# Side-chain replacements in a nanobody against a Prevotellaceae tetratricopeptide repeat protein

The target was a tetratricopeptide repeat protein from Prevotellaceae, possibly a single domain of it.

Target sequence: MDLNDMNPVLLVAALTQQIAGQEKRAESCSEDAENKAALSKNLLRRGNLLMQMGDKEGAGKDMQRYLQLNPEKIEELTGEFKAEGREHCR

Starting nanobody, numbered sequentially along the chain: EVQLVESGGGLVQPGGSLRLSCAASGRISSIGLMAWYRQAPGKGRELVAGISWGGRTNYADSVKGRFTISRDNAKNTLYLQMNSLRPEDTAVYYCVALRIRGSPDDPKSVDLIAYWGQGTLVTVSS

Co-folded model of the target and the binder:
């Protein structure tokens, strides 16, 4: 593989390998918050690249997995910043 | 710029059925996932069912076998068929559409963006 062709396809392949390892870790140790955060971010990164490549099904699967790992995040994803039930510094 | 309008909610007896609809409009070409969430009084929003662009579905364990999510791509409409309804299914049901937003300057900087409908009330009661 020519490294000068390192575009979304190559990045997806690299992320897929990382995600596979992170998923295996998550199944054996679901309380590993560091792994969960890293997996969650890589799912969104791969999903974004897949959308750019026209693979909406693959992107949708990554989004589904992200929300499964982070069920509380859905209430934070409004497009608006201020949510009364959300306690954080602004 | 994605607008979602739910309909089909109402009052139904236990064991009954309802079909919810969600009409989507606006810039929907970037949507990768649509879902139904519900919120019972005093609780947070919980996933009910999701459907990807290609039709892959997922369900909360509490509704598997009773609820069916589907999508009519020609009408840009999401459906939730709810059968064998129980009082614990009482909630406001929300349609949500999800897309990923990336930064053009940093491909590692990504967000998940949610567009919500107004909700439709489902009450299951004798």
């Amino acid at each position: 593989m020519d490294l000068n062709d390192m575009n979304p396809v190559l990045l997806v392949a690299a992320l897929t390998q990382q995600i596979a390892g992170q998923e295996k870790r998550a199944e054996s140790c679901s309380e590993d918050a560091e792994n969960k955060a890293a997996l969650s971010k890589n799912l969104l990164r791969r999903g974004n690249l897949l959308m750019q490549m026209g693979d909406k099904e693959g992107a949708g699967k990554d989004m589904q997995r992200y929300l499964q790992l982070n069920p509380e995040k859905i209430e934070e994803l409004t497009g608006e910043f201020k949510a009364e039930g959300r306690e954080h510094c602004r | 710029e994605v607008q979602l309008v739910e309909s089909g909610g109402g009052l139904v007896q236990p064991g009954g059925s309802l079909r919810l609809s969600c009409a989507a409009s606006g810039r929907i070409s970037s949507i990768g996932l649509m879902a139904w969430y519900r919120q019972a009084p005093g609780k947070g929003r919980e996933l009910v069912a999701g459907i990807s662009w290609g039709g892959r579905t997922n369900y909360a364990d509490s509704v598997k076998g009773r609820f069916t999510i589907s999508r009519d791509n020609a009408k840009n409409t999401l459906y939730l068929q709810m059968n064998s309804l129980r009082p614990e299914d009482t909630a406001v049901y929300y349609c949500v559409a999800l897309r990923i937003r990336g930064s053009p300057d940093d491909p590692k900087s990504v967000d998940l963006i949610a567009y919500w409908g107004q909700g439709t009330l489902v009450t299951v009661s004798s």

All structures were modelled, and every statement about binding is a prediction drawn from them, not a measurement.

## 1. S52F

S52F probably left the binder holding the target less tightly, according to the prediction. The original serine, in CDR2, lay against target G60, and the variant could not be placed with confidence. A helical glycine allows a close approach, which may have left too little room for a phenyl ring. The starting design remained the baseline.

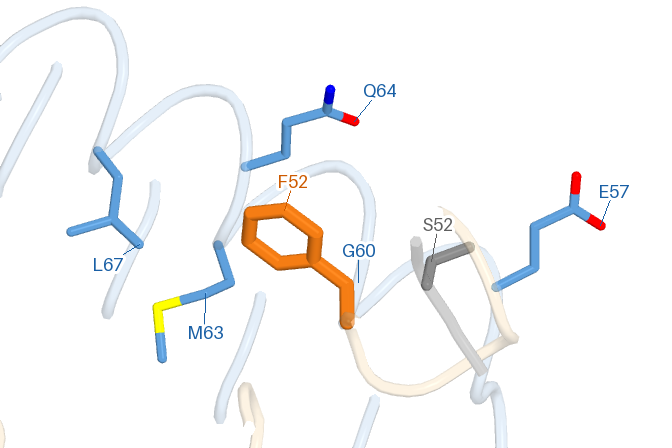
S52F, with the old side chain in gray, the new one in orange, and target E57, G60, M63, Q64 and L67 in blue. These views use one predicted model apiece and draw its polar contacts as dashes; a bond that most other predictions lack is treated as absent in the text.

## 2. G54R

Here G54R was examined, and predicted binding was diminished. This CDR2 glycine had only grazed target E57. Arginine might in principle pair with that glutamate, but no reliable pose emerged. Its bulk, or the loss of glycine's backbone freedom, may have outweighed any attraction.

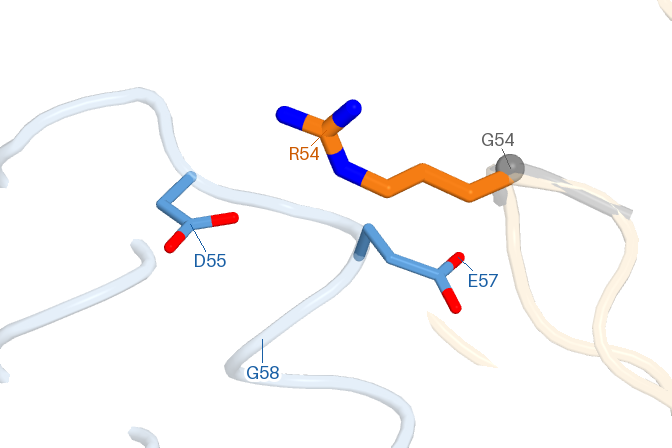
G54R, laid onto the baseline pose, near target D55, E57 and G58.

## 3. G102Y

With G102Y, the binder was predicted to grip the target far worse. The glycine, in CDR3, made only marginal contact with target N48, and the variant's placement was uncertain. So faint a contact does not explain the loss, although the loop may need a small or flexible residue here.

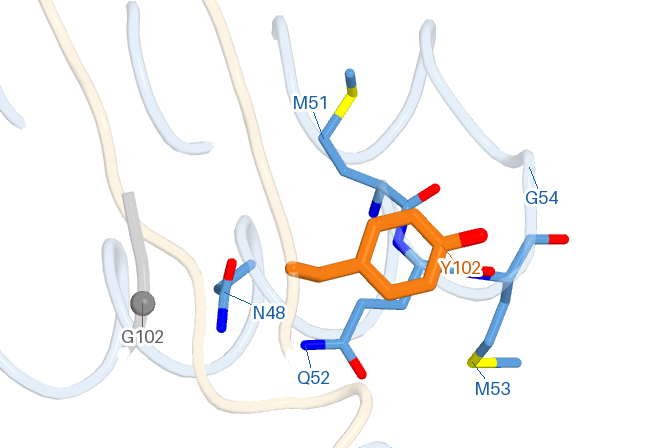
G102Y, superimposed on the baseline pose, beside target N48, M51 and Q52.

## 4. L112F

When L112F was made, the binder was expected to bind far worse. This CDR3 leucine nestled among target M63, Y66, L67 and L77, a hydrophobic patch spanning neighbouring helices. Phenylalanine is also nonpolar yet gave no dependable pose, suggesting that the patch selects for shape as well.

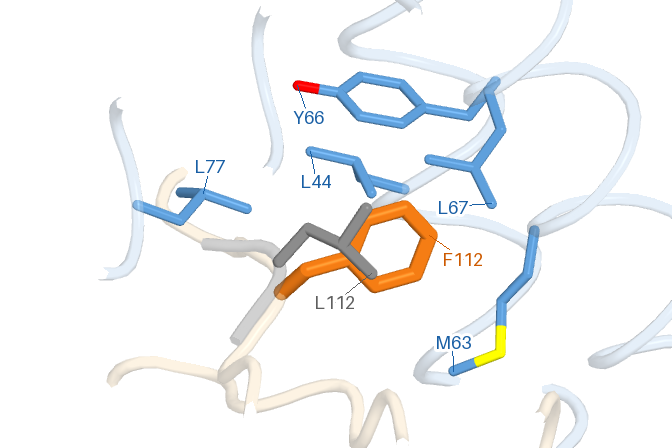
L112F among target L44, M63, Y66, L67 and L77.

## 5. R56N

R56N probably tightened binding, as modelled. The CDR2 arginine had rested against target K61, bringing two positive charges together. Asparagine kept that contact and added a backbone hydrogen bond to target Q64, while binder R45 stopped packing against target E75. Relief of charge repulsion is the likeliest reason for the gain, and R56N entered the baseline.

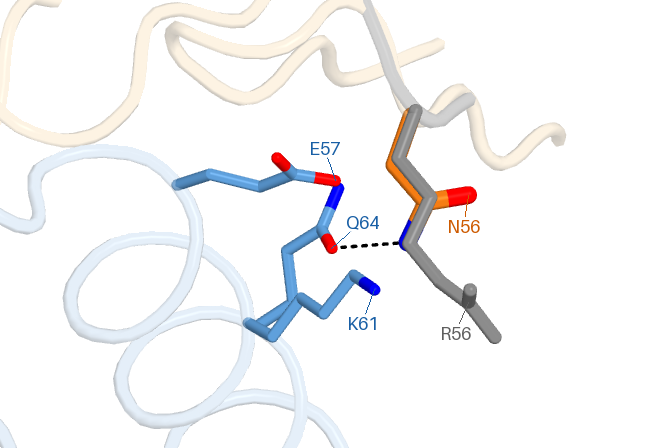
R56N with target E57, K61 and Q64.

## 6. G54H

This trial examined G54H, which reduced computed binding. Where glycine had scarcely reached target E57, histidine lay against it and formed a backbone hydrogen bond. These added contacts do not account for the decline. Together with G54R, the result suggests that this part of CDR2 prefers glycine's compactness or flexibility.

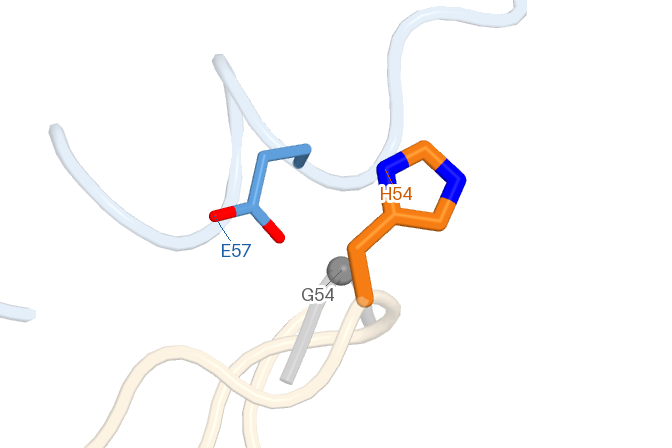
G54H next to target E57.

## 7. L98G

With L98G, the modelled grip was far weaker. The CDR3 leucine had only brushed target M63, L67 and L77, yet without it no convincing complex was obtained. It may brace the loop beside the hydrophobic patch, a role that glycine could hardly fill.

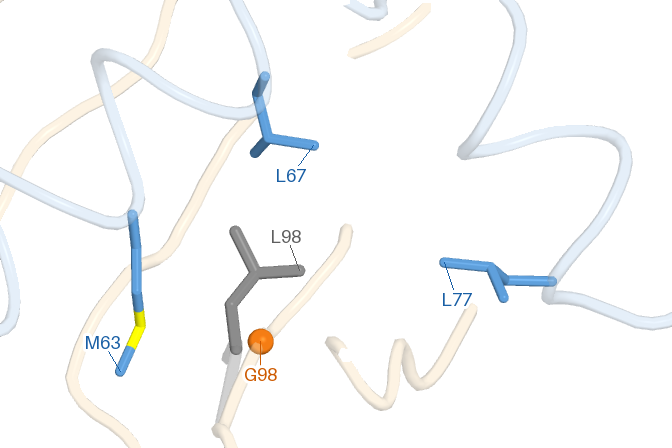
L98G facing target M63, L67 and L77.

## 8. I100A

Once I100A was made, the binder was predicted to bind far worse. The CDR3 isoleucine had covered target L44, G47, N48 and M63, whereas the alanine variant had no trustworthy pose. A methyl group was presumably too short to fill the space over target G47.

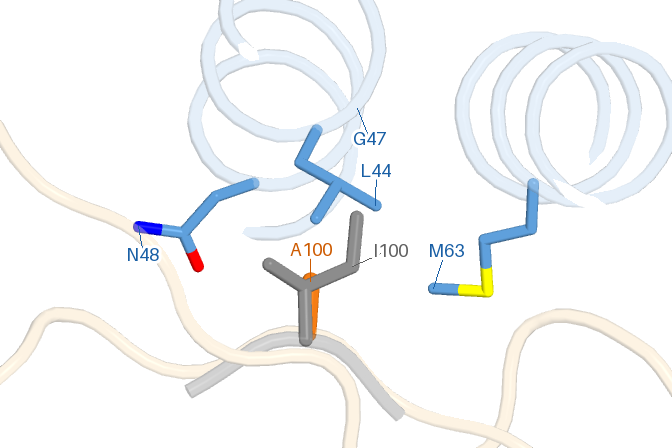
I100A with target L44, G47, N48 and M63.

## 9. L112E

L112E probably left the binder far more loosely bound, the prediction indicated. In the baseline, the leucine contacted target L44 as well as M63, Y66, L67 and L77. The variant could not be positioned reliably, but burying a carboxylate among these largely nonpolar side chains would be expected to be costly.

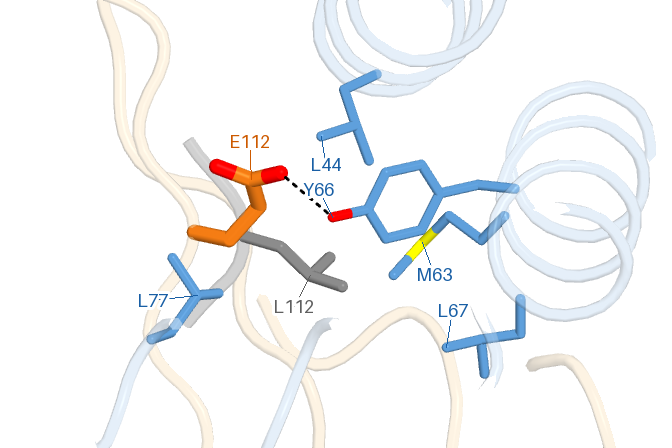
L112E amid target L44, M63, Y66, L67 and L77.

## 10. W53S

Here W53S was tested, and modelled binding was diminished. Both the CDR2 tryptophan and the serine touched target K56, so the partner was unchanged. An indole ring can cover much more of a lysine's aliphatic stem, which may explain its advantage.

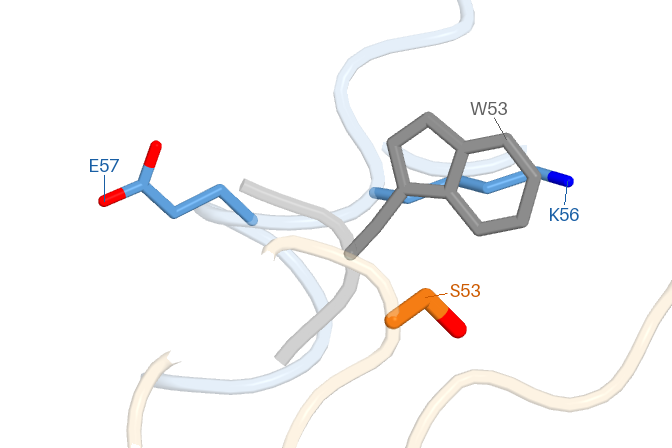
W53S beside target K56 and E57.

## 11. N58H

With N58H, the binder was computed to grip the target less well. The CDR2 asparagine had formed a hydrogen bond with target Q64. Histidine leaned on target Q64 and Q68 and bonded to Q68 instead. The shorter amide's bond to Q64 was apparently worth more than the new arrangement.

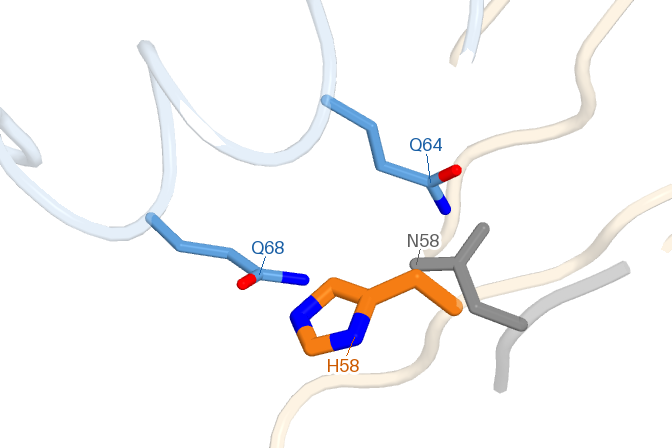
N58H with target Q64 and Q68.

## 12. I100H

When I100H was made, the binder was expected to bind about equally well. Histidine retained the contacts with target G47, N48 and M63, gave up L44, and hydrogen-bonded to the backbone of N48. Elsewhere, binder K108 gained packing against target R45, and binder L112 lost it with target L67. Set beside I100A, this suggests that sufficient bulk mattered more than strictly nonpolar character. The baseline kept isoleucine.

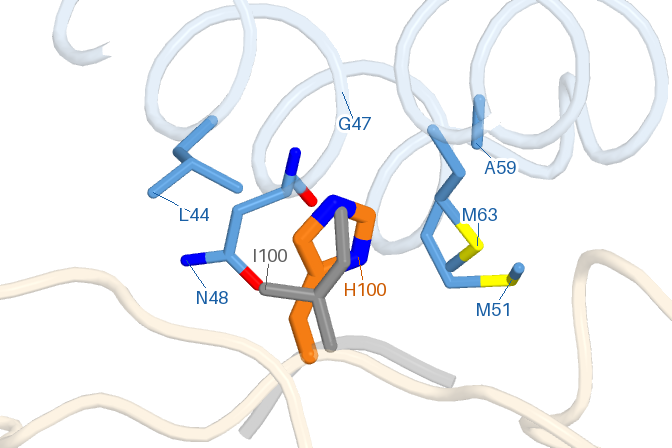
I100H surrounded by target L44, G47, N48, M51, A59 and M63.

## 13. S52T

S52T probably made the binder hold the target more tightly, by the prediction. Serine had rested on target G60 alone, while threonine also reached K61 and Q64 and formed a hydrogen bond with E57. Binder N58 additionally settled against target Q64. One extra methyl group seems to have filled a space too small for phenylalanine while preserving the hydroxyl. S52T joined R56N in the baseline.

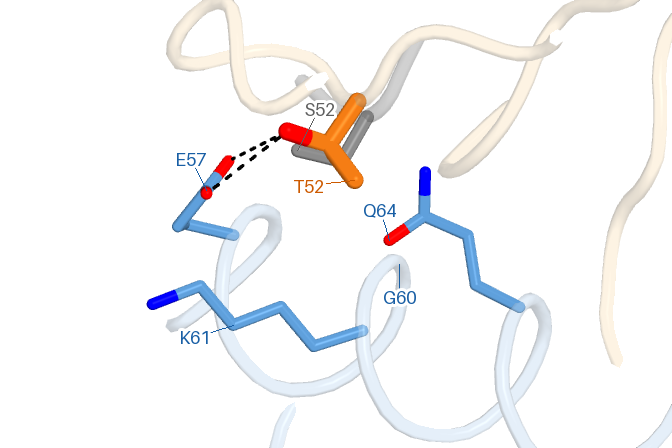
S52T near target E57, G60, K61 and Q64.

## 14. A114L

This trial examined A114L, which greatly diminished predicted binding. The CDR3 alanine sat against target L77, and the leucine variant yielded no credible pose. The fit was probably already close, so that a larger side chain crowded the target despite suiting it chemically.

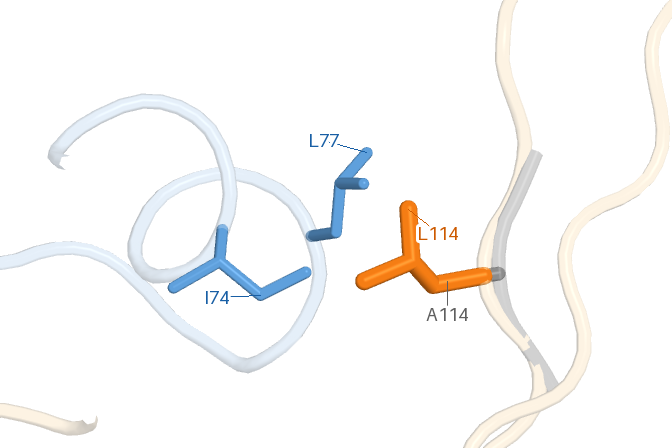
A114L, overlaid on the baseline pose, with target I74 and L77.

## 15. R99Y

With R99Y, the computed grip on the target worsened. Arginine and tyrosine alike made only glancing contact with target M63 from this CDR3 position, so the contacts leave the result unexplained. An effect on the loop's own conformation is possible.

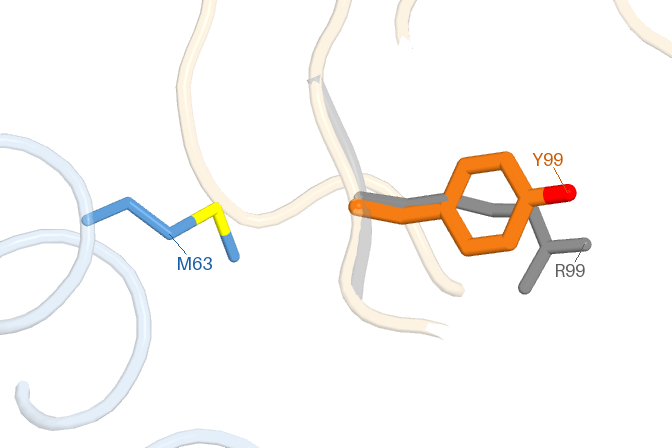
R99Y near target M63.

## 16. D105N

Once D105N was made, the binder was predicted to bind about as well as before. Neither residue at this CDR3 position touched the target consistently, which fits the neutral result. Binder P107 and K108 gained contacts with target N4 and L3, respectively, while binder N58 ceased packing against target Q64. The replacement was not carried forward.

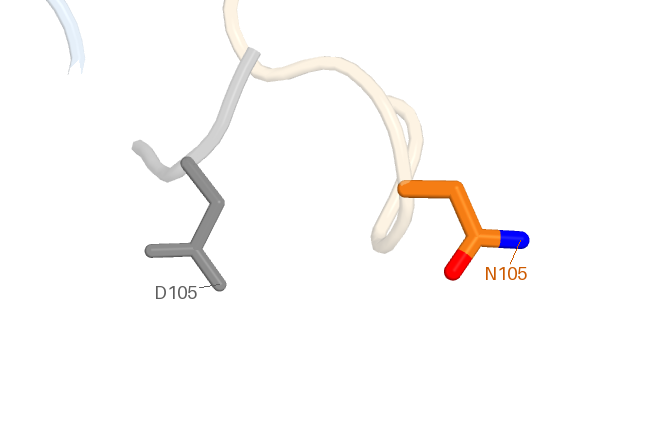
D105N, with the baseline binder laid onto the new pose and no target residue close enough to be drawn.

## The best design and what the target favors

The best design carried S52T+R56N. It was predicted to bind far better than the starting nanobody, although confidence in its modelled interface was only moderate.

Final sequence: EVQLVESGGGLVQPGGSLRLSCAASGRISSIGLMAWYRQAPGKGRELVAGITWGGNTNYADSVKGRFTISRDNAKNTLYLQMNSLRPEDTAVYYCVALRIRGSPDDPKSVDLIAYWGQGTLVTVSS

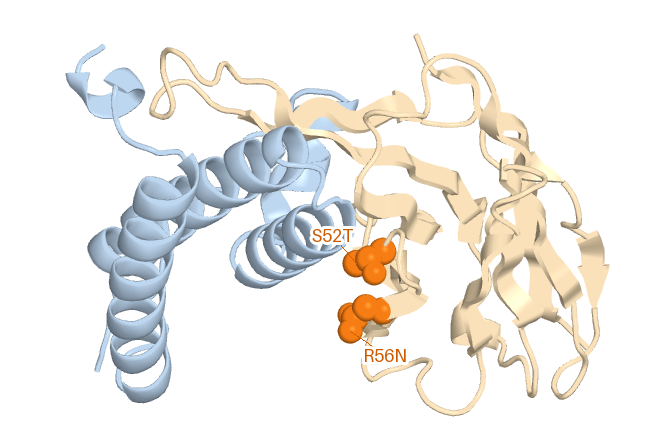
The whole final complex, with the target in pale blue, the binder in pale orange, and the side chains of S52T+R56N as orange spheres.

The predictions favor a closely fitted CDR3 over the target's hydrophobic patch. Binder position 112 did best as leucine against target M63, Y66, L67 and L77, with leucine retained at 98 and a small alanine at 114. Binder position 100 needed enough bulk to cover target G47, N48 and M63, which either isoleucine or histidine supplied. Binder framework residues Y37, R45 and W116 met the target's I74 to T78 stretch, binder S29 bonded to target K56, and binder D111 formed a salt bridge with target K73, but none of these was varied.

In CDR2, which faced a more polar surface, the predictions favor threonine at 52, tryptophan at 53 against target K56, and glycine at 54. They also favor neutral asparagines at 56, beside target K61, and at 58, bonded to target Q64. They disfavor positive charge near target K61, a carboxylate or phenyl ring at binder 112, truncation of binder 98 or 100, tyrosine at 99, and large side chains at 52, 54, 102 and 114.